# Side-chain changes in a minibinder designed against 4-carboxymuconolactone decarboxylase

Target sequence: MDENQRYQEGLNVRRAVLGETHVQRSLENITPFNGEFQEMITRHAWGDIWTRPGLSRHTRSLITIAMLIGMNREGELRLHLRAAKNNGVSRDEIKEVLMQSAIYCGIPAANASFHLAESVWDELGVESL

Starting binder, 64 residues: SDDEEEDERDAREFRRQVRALHREFMAEVERNGGEATEEQTKRQSQRHAELHLRFLAKLRARRQ

Predicted complex (target, then binder):
Amino acid sequence: MDENQRYQEGLNVRRAVLGETHVQRSLENITPFNGEFQEMITRHAWGDIWTRPGLSRHTRSLITIAMLIGMNREGELRLHLRAAKNNGVSRDEIKEVLMQSAIYCGIPAANASFHLAESVWDELGVESL
Amino acid sequence: SDDEEEDERDAREFRRQVRALHREFMAEVERNGGEATEEQTKRQSQRHAELHLRFLAKLRARRQ
């Protein structure tokens, strides 16, 4: 697979994992400064890592959420919490990740993440009405 | 600089094209009932990739 095909496959996977609205917004935010970085992300994160057969999209979504809790990356965590349903991740499974994060990431991080998840569900509930 | 101005101009044109593709895509999707088919989605990814890579090629050529 050549580099252009890897990029195309990366965009397609990114769309499936994070959704059409996210991909459109990401492209609209490309500038001369960040354009090559965005190409690299799409090719390598989405076209390479997320396409590996060793773990399902479901499992990769759970792992990603756990890492983002530990790194205290609220914006990216919000994005992946919104995307979880696209990857077959249930709210009960997210709760289990949050419970586990209390032990391995700390109670304050887990508490913040519980609030963030409920905020995301509220937003999605309004958008569906 | 002149190069920075041209880079910004190319970026604005790129974003204009991305927004135009989105409008076309949404119109196509609406015509088939509001849910994108696998073929529509793959074609959109191909078109986006072509626009992005063309934009980057212009930036790279200018740095030569």

The target site comprised helical residues from Asn4 to Glu28, a loop carrying Ile30, Thr31 and Pro32, and a further helical patch at Gly35, Glu36 and Glu39. The binder covered it with two helices. All structures and binding outcomes below were computed, not measured. Every change was made to the binder and judged against the best design so far.

## Trial 1

Introducing p.Val18Ala and p.Thr41Asn gave a poorer predicted binder. In the first helix, position 18 stopped packing against target Leu27 and made a backbone hydrogen bond to Gln24. In the second, Asn41 hydrogen-bonded to target Arg15. The lost hydrophobic contact may have outweighed these polar gains.

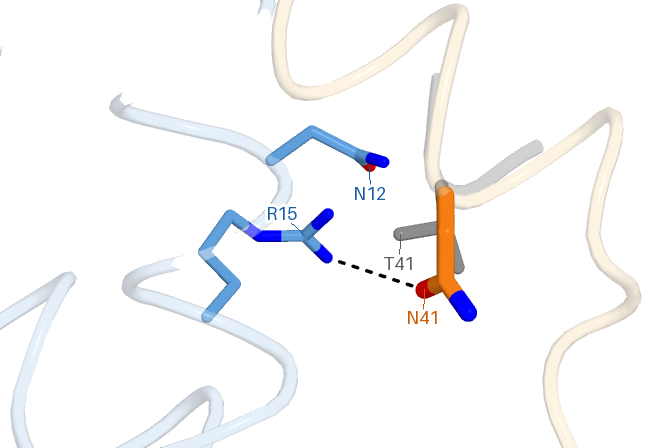
Close-up of p.Thr41Asn with target Asn12 and Arg15, showing the old side chain in gray, the new in orange and target residues in blue. Only one of the repeated predictions is pictured each time, with dashes for its possible hydrogen bonds; some don't hold up in repeat predictions, and the text doesn't count them.

## Trial 2

The first-helix pair p.Arg19His and p.Phe25Leu was computed to be unfavorable. His19 kept its contact with target Glu28 and added a hydrogen bond, while Leu25 still lay against target Glu20. These contacts did not explain the decline.

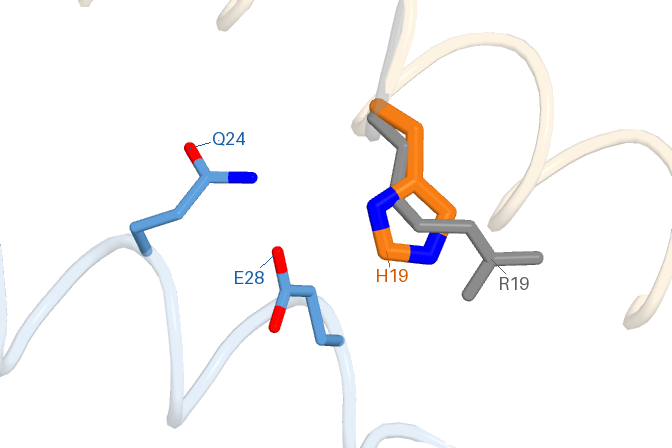
The p.Arg19His change with target Gln24 and Glu28.

## Trial 3

Together, p.Glu8Arg and p.Arg15Met were predicted to be harmful. Binder position 8 lost contact with target Pro32. Met15 still met target Glu28, but its nonpolar side chain could not supply arginine's hydrogen bond to the Ile30 backbone. Either loss could have loosened the hold on the loop.

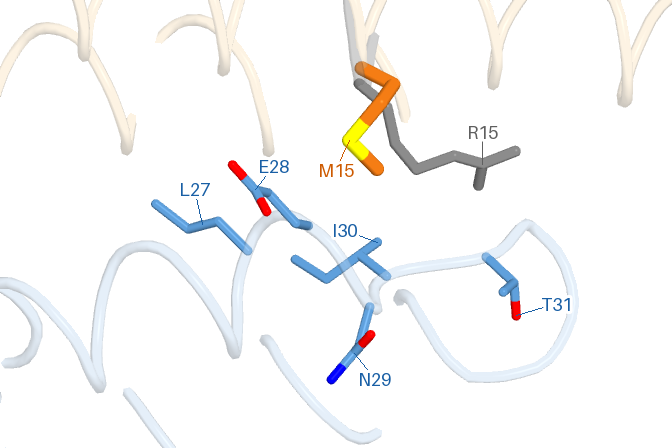
The p.Arg15Met change with target Leu27 through Thr31.

## Trial 4

The second-helix changes p.Thr41Asp and p.His52Phe produced a better predicted binder, and both were carried forward. Asp41 formed a salt bridge and a backbone hydrogen bond with target Arg15, where threonine had only packed. Phe52 gave up histidine's hydrogen bonds to target Tyr7 and Gly35 but sat against Tyr7, Ile30, Gly35 and Glu39. A nonpolar ring plausibly suited this partly hydrophobic patch, although neither change was tested alone.

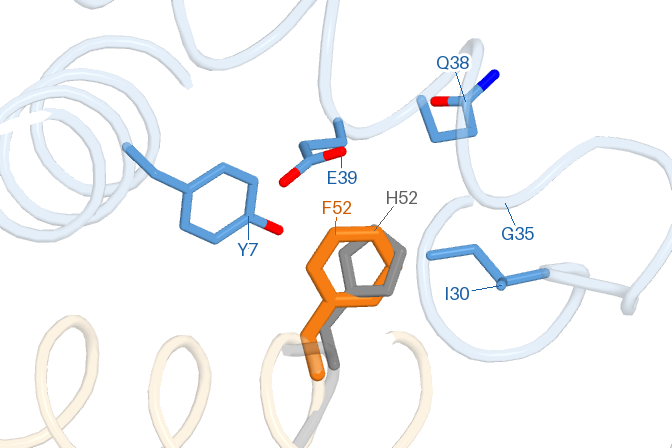
The p.His52Phe change with target Tyr7, Ile30, Gly35, Gln38 and Glu39.

## Trial 5

The combination of p.Asp41Asn and p.Gln46Leu was predicted to be tolerated and was not kept. Neutral Asn41 merely rested against target Arg15, and Leu46 met target Gln8 as glutamine had. The salt bridge thus appeared dispensable, though new packing on target Leu27 and Ile30 may have compensated.

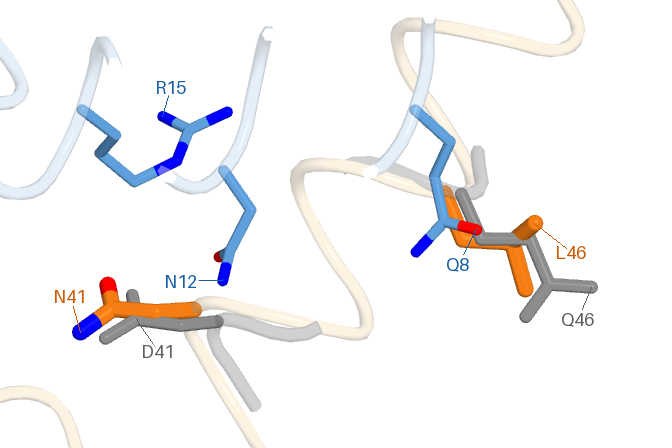
The p.Asp41Asn and p.Gln46Leu changes with target Gln8, Asn12 and Arg15.

## Trial 6

With p.Phe25Gln and p.Ala49Asp, the design became a far poorer predicted binder. It could not be placed reliably on the target, so its new contacts were unknown. Ala49 had fitted against target Tyr7 and Gln8, where a larger, charged group may have had no room. Replacing Phe25, beside target Glu20, could also have contributed.

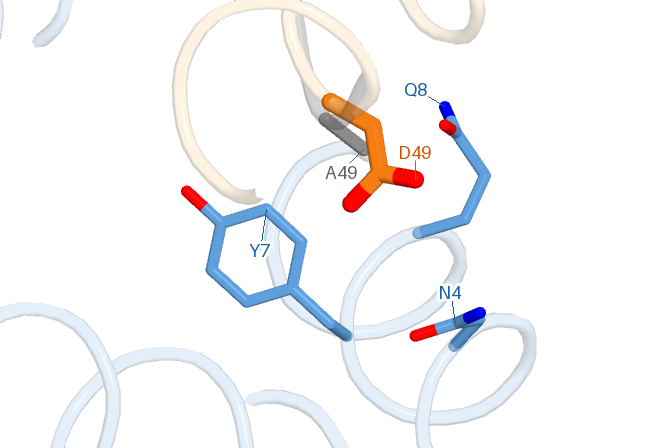
The p.Ala49Asp change with target Asn4, Tyr7 and Gln8.

## Trial 7

Making p.Asp41Ser and p.Ser45Gln was computed to be unfavorable. Ser41 only grazed target Arg15. Gln45 lay against target Asn12 and Arg15 without serine's hydrogen bonds to them, suggesting that the short hydroxyl side chain was better placed to bond there.

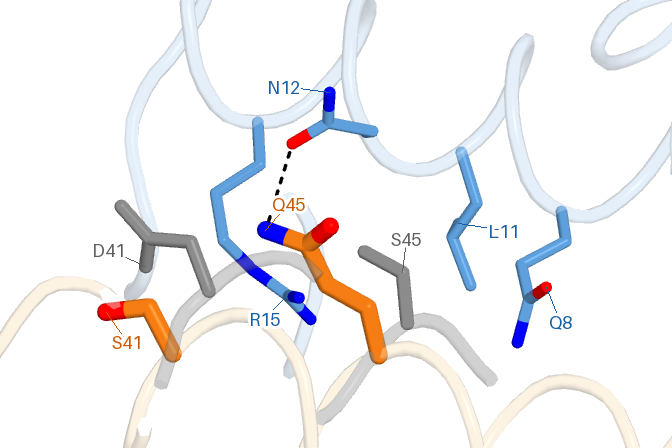
The p.Ser45Gln and p.Asp41Ser changes with target Gln8, Leu11, Asn12 and Arg15.

## Trial 8

The changes p.Gln44Glu and p.Leu53Gln were predicted to be severely damaging. Glu44 gained a salt bridge to target Arg15, while Gln53 traded leucine's packing on target Asn4 and Tyr7 for a hydrogen bond to Glu39. The new polar bonds were probably poor compensation for the nonpolar cover over Tyr7.

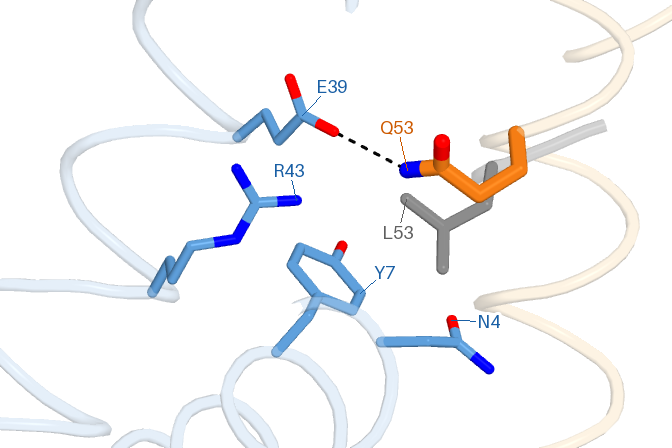
The p.Leu53Gln change with target Asn4, Tyr7, Glu39 and Arg43.

## Trial 9

A poorer predicted binder resulted from p.His22Tyr and p.Phe25Asn. Tyr22 stayed against target Glu20 and Gln24 but lacked histidine's hydrogen bond to Glu20. The smaller Asn25 left Glu20 and only brushed target Arg15. Either change might have been responsible.

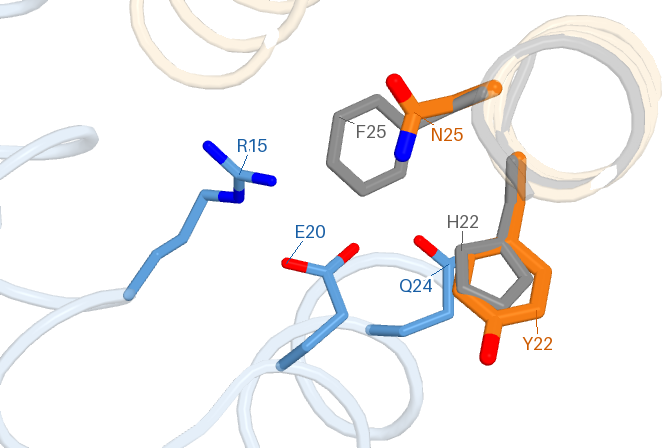
The p.His22Tyr and p.Phe25Asn changes with target Arg15, Glu20 and Gln24.

## Trial 10

Combining p.Ala36Pro and p.Gln46Lys was predicted to be harmless, leaving the best design so far unchanged. Binder position 36, in a loop, made no lasting target contact before or after. Lys46 lay against target Gln8, as glutamine and leucine had, suggesting a permissive position.

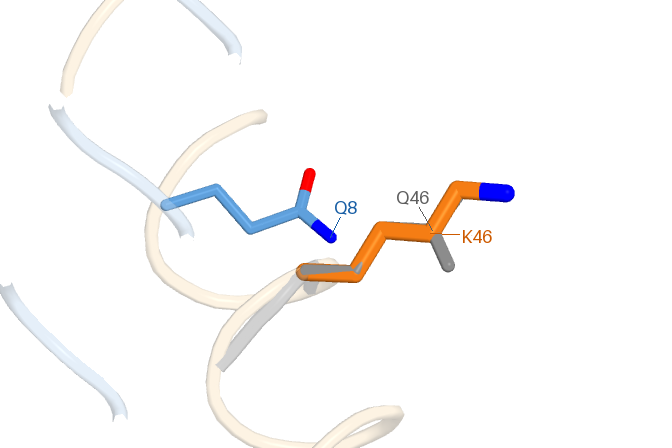
The p.Gln46Lys change with target Gln8.

## Trial 11

The pair p.Phe25His and p.Glu50Asp was predicted to be advantageous, and both changes were retained. His25 made only glancing contact with target Glu20, against which phenylalanine had packed, and neither residue at position 50 held a steady target contact. Elsewhere, binder Phe14 and Val18 settled onto target Leu27 and His22 hydrogen-bonded to Gln24, while Asp41 lost its salt bridge. The changed residues' own contacts did not explain the gain, which may have been indirect.

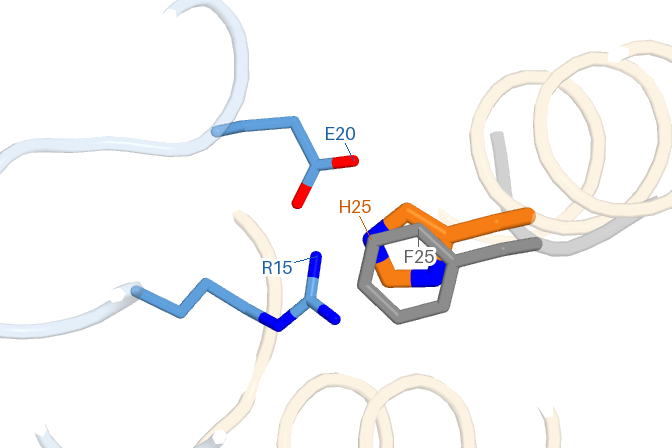
The p.Phe25His change with target Arg15 and Glu20.

## Trial 12

Introducing p.Ala11Gly and p.Arg60Glu was computed to be strongly unfavorable. Arg60 had formed salt bridges with target Glu36 and Glu39, whereas Glu60 placed a negative charge near Glu36, probably replacing attraction with repulsion. Gly11 nearly lost contact with target Pro32 and may also have destabilized the first helix.

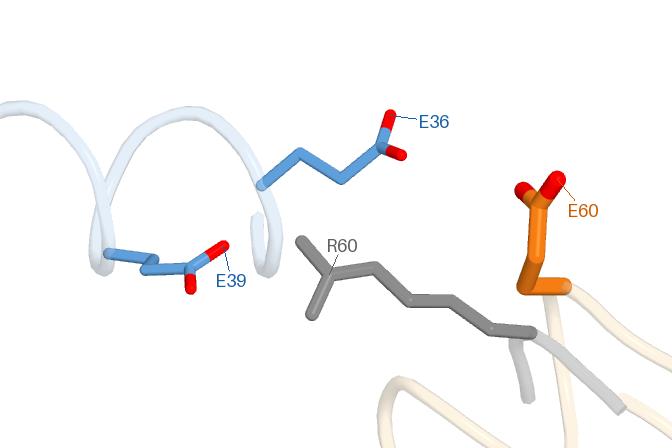
The p.Arg60Glu change with target Glu36 and Glu39.

## Trial 13

The changes p.Arg15Leu and p.Phe55Leu made little predicted difference and were not adopted. Leu15 remained against target Glu28 without bonding to the Ile30 backbone. Leu55 lost target Pro32 and scarcely reached Ile30. A new salt bridge from binder Arg19 to target Glu28 may have offset these losses. The backbone bond, also lost in trial 3, therefore seemed inessential.

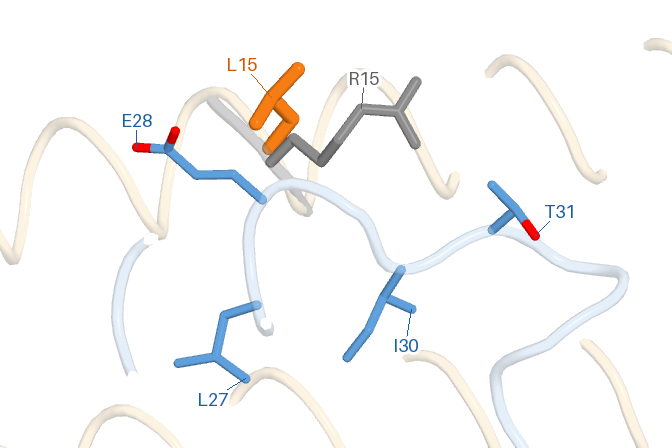
The p.Arg15Leu change with target Leu27, Glu28, Ile30 and Thr31.

## Trial 14

The design carrying p.Val18Lys and p.His48Leu was a much poorer predicted binder. Lys18 left target Leu27 to hydrogen-bond with the backbone of Glu28 and Ile30. Leu48 met target Leu27 and Glu28 but lost histidine's contact with Leu11 and its hydrogen bond to Arg15. The whole binder shifted, suggesting that one or both original residues had helped position it.

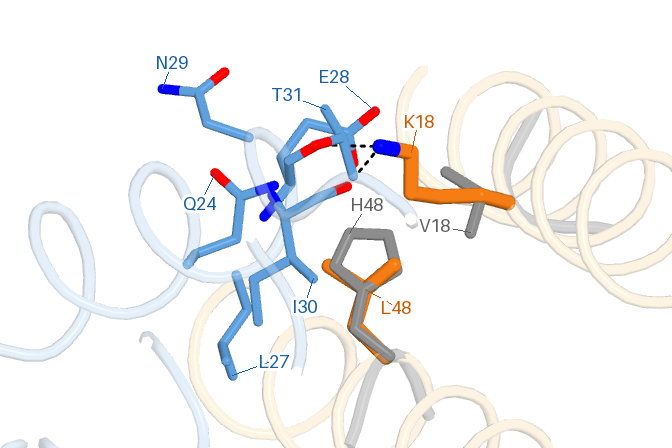
The p.His48Leu and p.Val18Lys changes with target Gln24 and Leu27 through Thr31, the old binder overlaid on the new pose.

## Trial 15

Together, p.Phe52His and p.Arg60Met were predicted to be damaging. His52 recovered its hydrogen bonds to target Tyr7 and the Gly35 backbone, while uncharged Met60 lost the salt bridges to target Glu36 and Glu39. The result fitted a preference for Phe52, for Arg60, or for both.

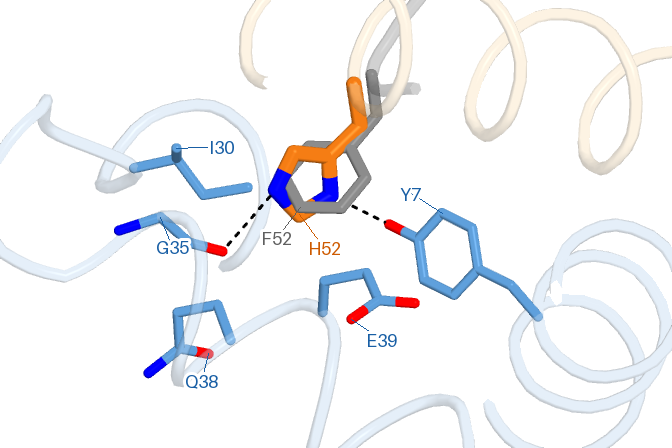
The p.Phe52His change with target Tyr7, Ile30, Gly35, Gln38 and Glu39.

## Trial 16

The pair p.His22Pro and p.Leu59Ile was predicted to be harmful. Pro22 still touched target Gln24 but lost the hydrogen bond, and proline may have distorted the first helix. In the second helix, Ile59 failed to keep leucine's contact with target Pro32.

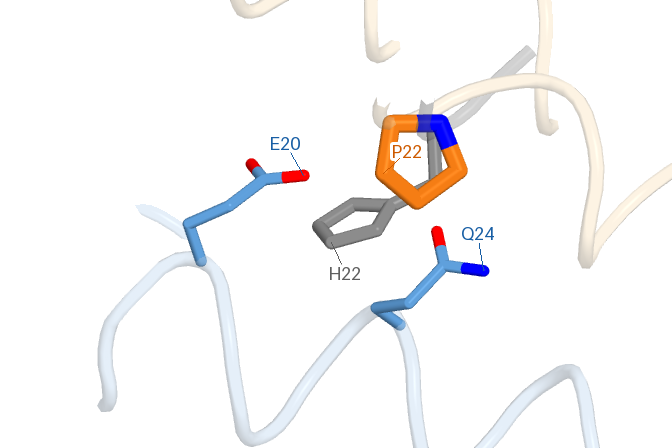
The p.His22Pro change with target Glu20 and Gln24.

## The final design and the target's preferences

The overall best design came from trial 11 and carried p.Phe25His, p.Thr41Asp, p.Glu50Asp and p.His52Phe. It was a far better predicted binder than the starting design, with a confidently modelled interface.

Final sequence: SDDEEEDERDAREFRRQVRALHREHMAEVERNGGEATEEQDKRQSQRHADLFLRFLAKLRARRQ

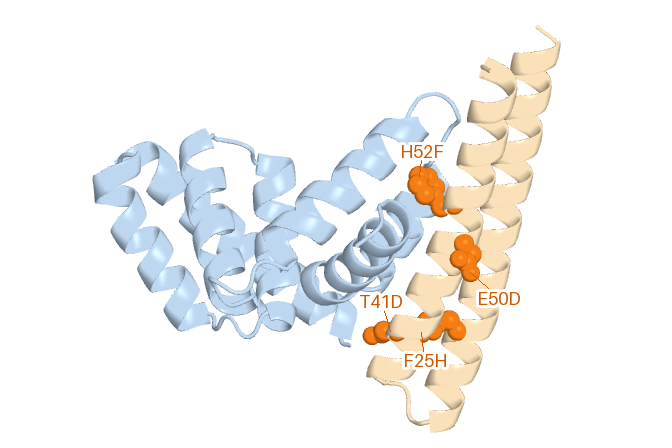
The final complex, with the target in pale blue, the binder in pale orange and side chains differing from the start as orange spheres.

Because changes came in pairs, preferences at single positions remained inferences. The predictions favored a largely nonpolar center: binder Phe52 and Leu53 over target Tyr7, a small Ala49 beside them, Phe14 and Val18 on target Leu27, and Ala11 and Leu59 on target Pro32. Around it, they favored binder Ser45 and His48 hydrogen-bonding to target Arg15, His22 bonding to target Gln24, and a positive Arg60 facing target Glu36 and Glu39.

Binder position 46 appeared permissive, and the salt bridge from position 41 was not required. The predictions argued against charge at binder positions 18 and 49, an acid at 60, glycine or proline in the contacting first helix, and trading nonpolar packing on target Tyr7 or Leu27 for extra polar bonds.